Editing a minibinder against an Escherichia coli aminotransferase domain protein

The target is an aminotransferase class I/class II large domain-containing protein from Escherichia coli.

Target sequence: MLREQIARLMLDSGSVVTADDIIITSGCHNSMSLALMAVCKPGDIVAVESPCYYGSMQMLRGMGVKVIEIPTDPETGISVEALELALEQWPIKGIILVPNCNNPLGFIMPDARKRAVLSLAQRHDIVIFEDDVYGELATEYPRPRTIHSWDIDGRVLLCGSFSSSKVLHLACAWAGSHRGAITINCCI

Starting minibinder: MRVLELMREFRRRFPGYRVEYRDNIVTVYDASGKAVMIHGLAFADDNDPEDRAGVLRMFEYVLEKRRQ

Folding the sequences together gives this model.
Amino acid sequence: MLREQIARLMLDSGSVVTADDIIITSGCHNSMSLALMAVCKPGDIVAVESPCYYGSMQMLRGMGVKVIEIPTDPETGISVEALELALEQWPIKGIILVPNCNNPLGFIMPDARKRAVLSLAQRHDIVIFEDDVYGELATEYPRPRTIHSWDIDGRVLLCGSFSSSKVLHLACAWAGSHRGAITINCCI
Amino acid sequence: MRVLELMREFRRRFPGYRVEYRDNIVTVYDASGKAVMIHGLAFADDNDPEDRAGVLRMFEYVLEKRRQ
């Protein structure tokens, strides 16, 4: 069915999941909002790339979540060093990342950095909110891997999307966890 | 710490780098002219002194690591 087809498509990004790991949502913002609400409460602190997508800031401010912006290398992504410093200074609950075809900077985060950020999140026991909505825009096959594809302990909540055809824009967001919860949206 | 103070302190500590502020974005360039670090300031609170001090601290930490 649709969840099974999405699970098959996730193999292209290196993720092995089952249909039960996938939650269908009504939109990309809906998927990210649900993921943030499942993990965060007012007064919690979330790290973001700087600059980041304006919509992410609106979601966080609307939830009363405090934001720490982390400096970014415009070619390779979030500074792992700056993120580590921030994790040592503040009780950060999670990190929002757009590692593949970044909005707004356009980079594709190198695999080594994806794995370094995941390792850092494991050591500090924080959640990664991975936005992969633009990951299919890469021109190479196979597409760039998600951070989720290396996640073995369910800390990456992945929001993805896919298009089923021509003029239809299916926006599917999904998130992986130990509970097998993945959020996918479909816009037909 | 205001953006002007941040820029002045940065230039004092890291004269080998060029820093530019435009449209609420701070961009750091190395000696070859390559952009090596950026930070958006559109959402920074000038009334929170730790916002600007935190940004400068992160810049310093990143650039010290790059010197290795």

Every structure and outcome here comes from computational prediction, assessed at the binding interface, and none is measured.

We begin by changing the binder's Phe43 to Tyr, Ala44 to Val and Val62 to Glu. This variant is expected to be a weaker binder than its parent sequence, the best design so far, and we discard it. In the parent, Phe43 reaches from a loop to the target's Tyr54, Met57 and Arg61, while Ala44 has no lasting contact. Val62, in the second helix, rests on the target's Ala82, where a charged glutamate may fit poorly. The variant has no reliable pose, so that remains a guess.

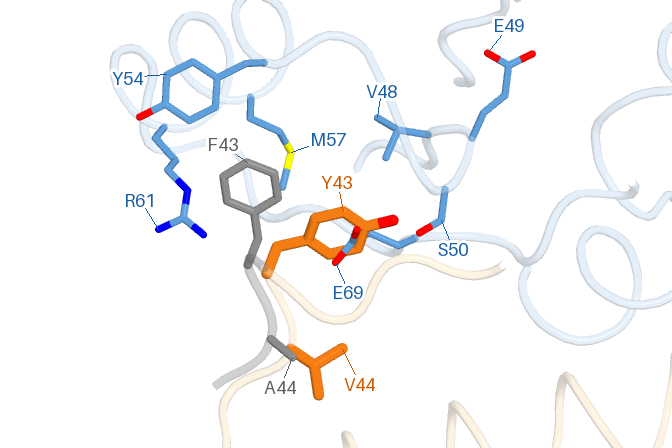
Phe43 to Tyr and Ala44 to Val, laid onto the parent's pose near the target's Tyr54, Met57 and Arg61, with old side chains gray, new ones orange and target residues blue. Throughout, dashed lines are the polar contacts of just the one model drawn; the text goes by what most predictions agree on, which may be fewer bonds.

Now take Met7 to Leu, Ile38 to Thr, Phe43 to Tyr and Asn47 to Leu. We expect a stronger binder, and this becomes the parent sequence. In the binder's third strand, Ile38 lies against the target's Pro51, Thr72, Pro74 and Leu105. Threonine keeps the Pro74 contact and the backbone pairing with Thr72, and its hydroxyl adds hydrogen bonds to the target's backbone at Ser50 and Thr72.

Tyr43 holds on to the target's Met57 and Arg61 but leaves Tyr54, and positions 7 and 47 stay off the interface. Elsewhere, the binder's Ile25 now meets the target's Pro51, and its Asp51 bonds to the target's Lys66 and Trp90. Threonine is an appealing explanation, but the four edits share the credit.

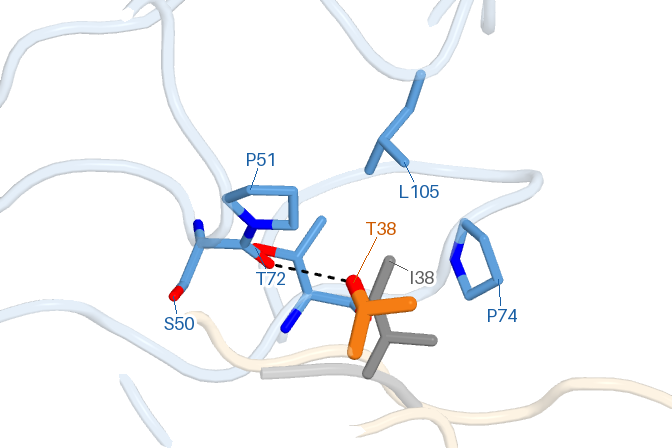
Ile38 to Thr, with the target's Ser50, Pro51, Thr72, Pro74 and Leu105.

Next come Thr38 to Ile, Asp51 to Trp, Arg57 to Val and Lys65 to Asn. The expectation is a weaker binder, so the parent stays. Isoleucine lacks threonine's hydroxyl, tryptophan cannot replace the salt bridge to the target's Lys66, and valine cannot make Arg57's hydrogen bond to the target's Gln89. Lys65 only grazes the target. Lost polar bonds could account for the result, though we have no trustworthy pose to check.

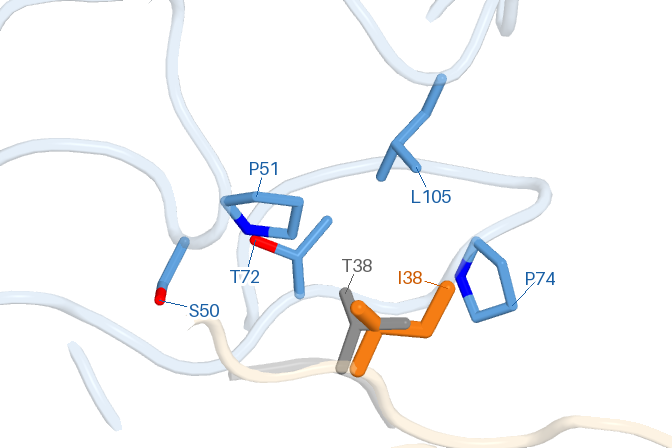
Thr38 to Ile, with the target's Ser50, Pro51, Thr72, Pro74 and Leu105.

With Asp46 to Glu, Asp48 to Asn, Asp51 to Lys and Lys65 to Arg, we expect an about equally strong binder, and we keep the parent. Glu46 preserves the loop's salt bridge to the target's Arg61, and position 48 stays out of contact. Lys51 gives up the target's Lys66 and Trp90, while Arg65 settles against the target's Glu81. The binder's His39 and Met58 also lose some packing. Either the changes offset each other, or Asp51 matters less than its bonds suggest.

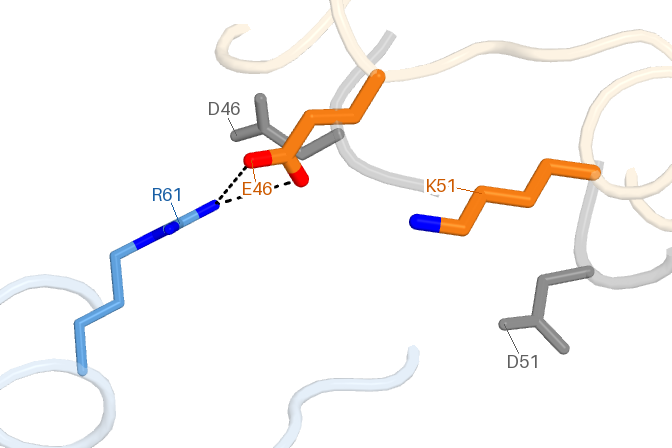
Asp51 to Lys and Asp46 to Glu, with the old binder laid onto the new pose and the target's Arg61 drawn.

What about Val55 to Ala alone? It is expected to make a weaker binder, and we leave it behind. Val55 only brushes the target's Trp90, and the variant's placement is uncertain, so contacts explain little. Perhaps valine's bulk helps seat the second helix.

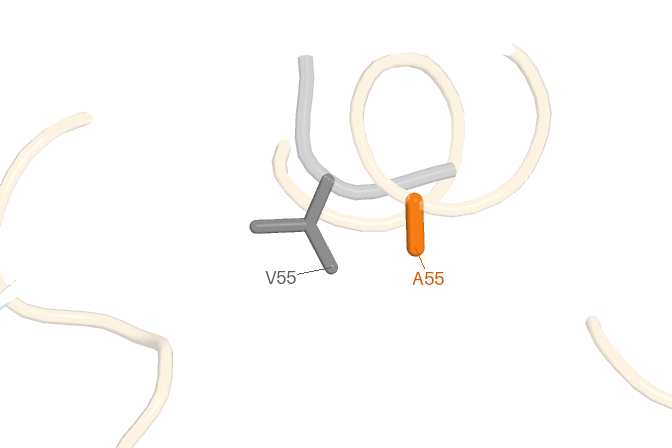
Val55 to Ala, with no target residue close enough to be drawn.

The next variant combines His39 to Leu, Leu47 to Arg, Met58 to Ala and Phe59 to Leu. A much weaker binder is expected, and the parent stands. His39 lies against the target's Ser50, Glu69 and Pro71 and hydrogen-bonds to the Glu69 backbone, which a leucine side chain cannot do. Met58 fills a largely nonpolar patch formed by the target's Ile70, Pro71, Ala82, Leu85, Ala86 and Trp90, and alanine would leave much of it empty. Phe59 also touches Pro71, while Leu47 has no stable partner. No dependable pose emerges, and we cannot apportion the loss.

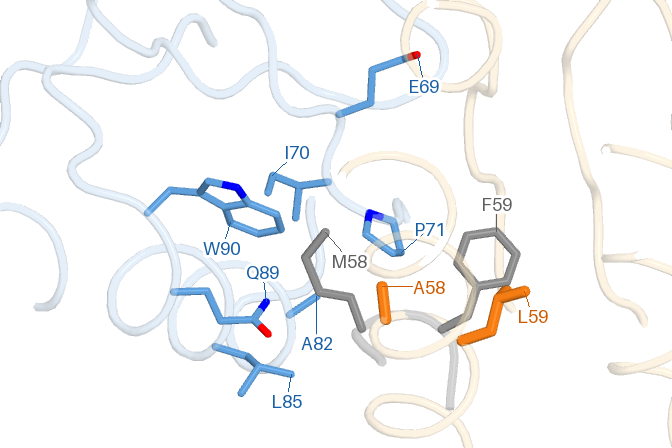
Met58 to Ala and Phe59 to Leu, laid onto the parent's pose near the target's Ile70, Pro71, Ala82, Leu85 and Trp90.

Consider Val36 to Ile, Gly40 to Val, Arg57 to Asp and Val62 to Leu. This is expected to be a far weaker binder, so it goes no further. Gly40's backbone hydrogen-bonds to the target's Ser50, and a branched side chain could crowd that close approach. Aspartate shortens position 57 and reverses its charge beside the target's Gln89. The other edits add bulk near the target's Pro74 and Ala82. Without a credible pose, all four remain suspects.

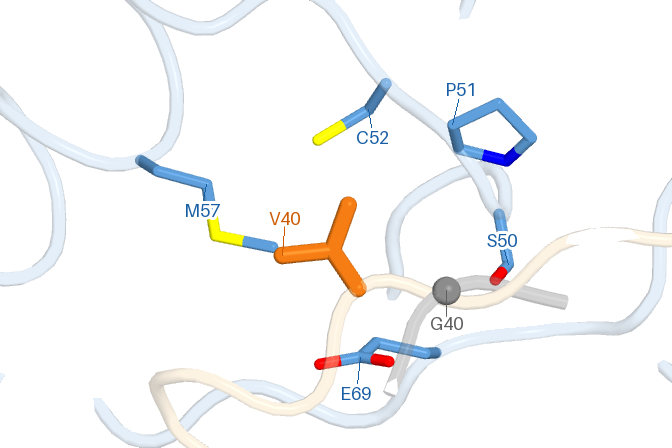
Gly40 to Val, with the target's Ser50, Pro51, Cys52, Met57 and Glu69.

Here is a single edit, Ala35 to Leu. We expect a much weaker binder and set it aside. Ala35 sits in a loop, just skimming the target's Asp73 and Pro74. Leucine may be too large there or may disturb the loop, but the model cannot place the variant well enough to say.

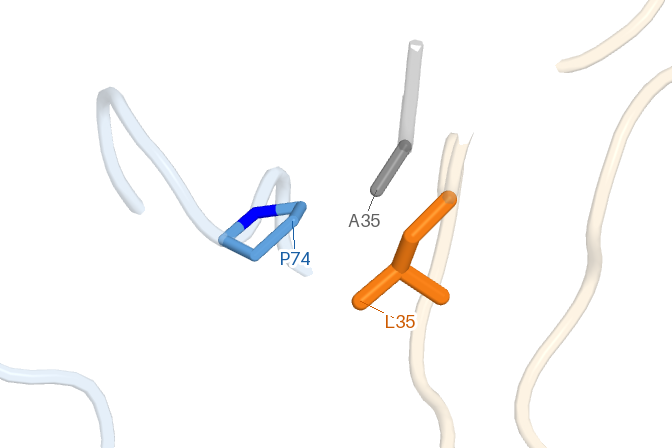
Ala35 to Leu, beside the target's Pro74.

Changing Tyr43 to Leu gives what is expected to be a weaker binder, so tyrosine stays. Its ring lies against the target's Met57 and Arg61, as phenylalanine's does in the starting design. The leucine pose is uncertain, but a flat aromatic face plausibly suits methionine and arginine better than a branched aliphatic group does.

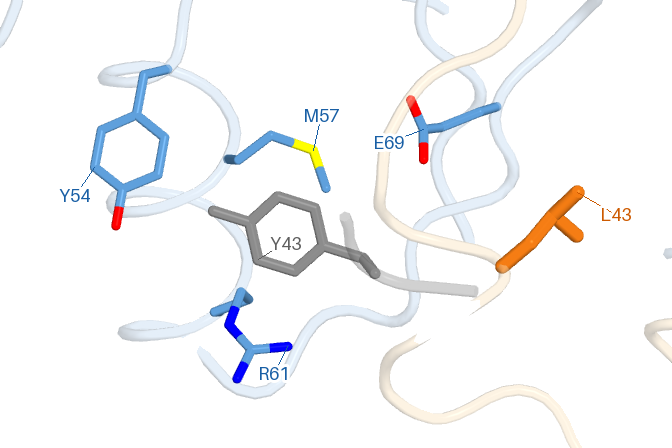
Tyr43 to Leu, laid onto the parent's pose near the target's Tyr54, Met57, Arg61 and Glu69.

Now we change His39 to Tyr. This is expected to be a much stronger binder, and it takes over as the parent sequence. Tyrosine keeps histidine's contacts with the target's Ser50, Glu69 and Pro71, including a hydrogen bond to the Glu69 backbone, and it also reaches Ile70. With only one edit, the credit is clear. The likely reason is that the larger ring fills the site better while still offering a hydrogen bond donor.

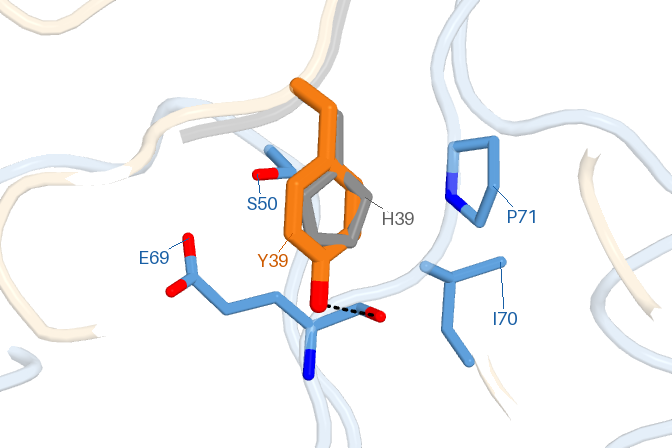
His39 to Tyr, with the target's Ser50, Glu69, Ile70 and Pro71.

From there we try Lys34 to Ser, Tyr39 to Phe and Gly40 to Lys. The variant is expected to be a far weaker binder and is dropped. Lys34 hardly reaches the target's Glu75. Phenylalanine removes the hydroxyl available to the target's Glu69 backbone, and lysine puts a long side chain where glycine approaches the target's Ser50. Either could be costly, but the edits come together and the pose is unresolved.

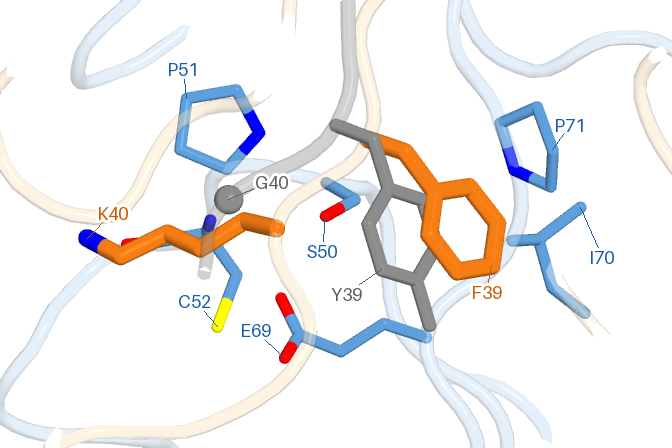
Tyr39 to Phe and Gly40 to Lys, laid onto the parent's pose near the target's Ser50, Pro51, Glu69 and Pro71.

Then comes Phe59 to Tyr. We expect a much weaker binder, and the parent is unchanged. Phe59, in the second helix, leans on the target's Pro71. The added hydroxyl may lack room or a polar partner, although there is no reliable pose to confirm this.

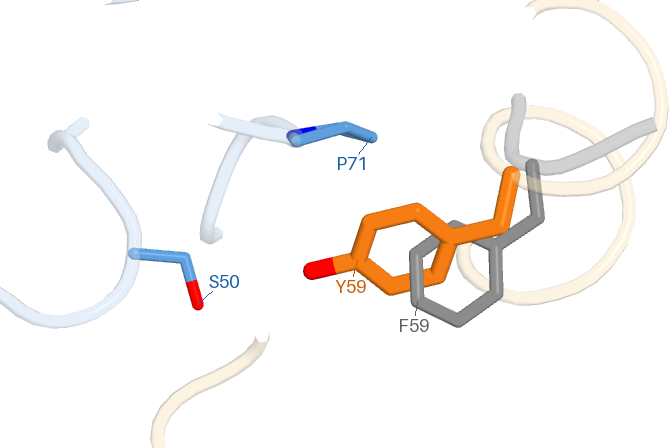
Phe59 to Tyr, with the target's Ser50 and Pro71.

Another variant carries Ile25 to Gln, Ala35 to Arg, Met58 to Lys and Tyr61 to Ser. It is expected to be a far weaker binder, and we pass over it. Glutamine brings a polar group to the target's Pro51, and arginine enlarges position 35. Lysine puts a charge into Met58's nonpolar patch, and serine removes the ring that covers the target's Glu81 and Leu85. The pose is in doubt, and any of these could contribute.

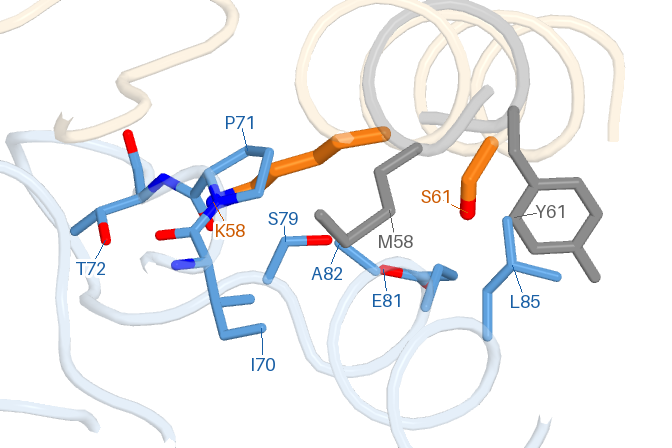
Met58 to Lys and Tyr61 to Ser, laid onto the parent's pose near the target's Ile70, Pro71, Glu81, Ala82 and Leu85.

We turn to Phe59 to Ile. A stronger binder is expected, and this is our new parent sequence. Yet isoleucine scarcely reaches the target's Pro71, and the binder's Met58 and Val62 lose their hold on the target's Leu85 and Ala82, respectively. The contacts do not explain the gain. A compact side chain may sit better here, though the leucine variant, with its other edits, cannot test that idea.

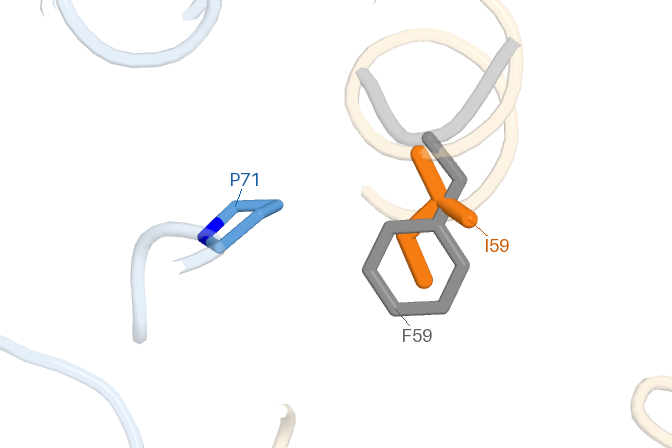
Phe59 to Ile, beside the target's Pro71.

Now take Phe10 to Leu, Arg11 to Leu and Ile25 to Val. This variant is expected to be a stronger binder, and we carry it forward. Positions 10 and 11, in the first helix, make no lasting target contact before or after. Val25, in the second strand, touches the target's Pro51 as isoleucine does, while the binder's Lys65 loses its packing and salt bridge with the target's Glu81. Nothing in these contacts accounts for the gain or singles out one edit.

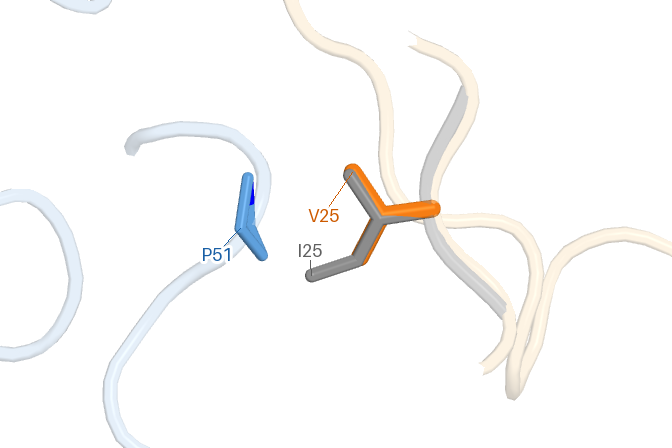
Ile25 to Val, beside the target's Pro51.

That variant is the best overall. It has a confidently predicted interface and is expected to be a much stronger binder than the starting design.

Final minibinder: MRVLELLRELLRRFPGYRVEYRDNVVTVYDASGKAVMTYGLAYADDLDPEDRAGVLRMIEYVLEKRRQ

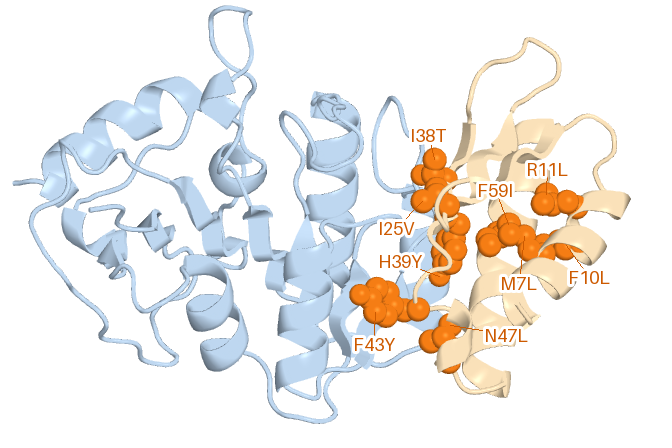
The whole final complex, with the target pale blue, the binder pale orange and side chains that differ from the start as orange spheres.

So what does this target want? The predictions favor a binder strand laid along the target's Ser50 and its stretch from Glu69 to Pro74. The clearest preference is tyrosine at binder position 39, combining ring packing with a backbone hydrogen bond. Threonine at 38 and glycine at 40 supply further hydrogen bonds, though neither is tested alone. Beside them, Val25 and Met37 cover the target's Pro51 and Pro71.

The predictions also favor an aromatic ring at binder position 43, against the target's Met57 and Arg61, and isoleucine at 59. In the final model, Met58, Tyr61 and Val62 provide nonpolar packing around the target's Ala82 and Leu85, with Met58 reaching the most widely. The binder's Asp46, Asp51 and Arg66 pair with the target's Arg61, Lys66 and Asp73, and its Arg57 bonds to Gln89, although Asp51 appears replaceable.

Single edits argue against leucine at binder positions 35 and 43, alanine at 55 and tyrosine at 59. With less certainty, because the edits come in groups, the predictions also discourage adding a side chain at 40, or making position 58 small or charged.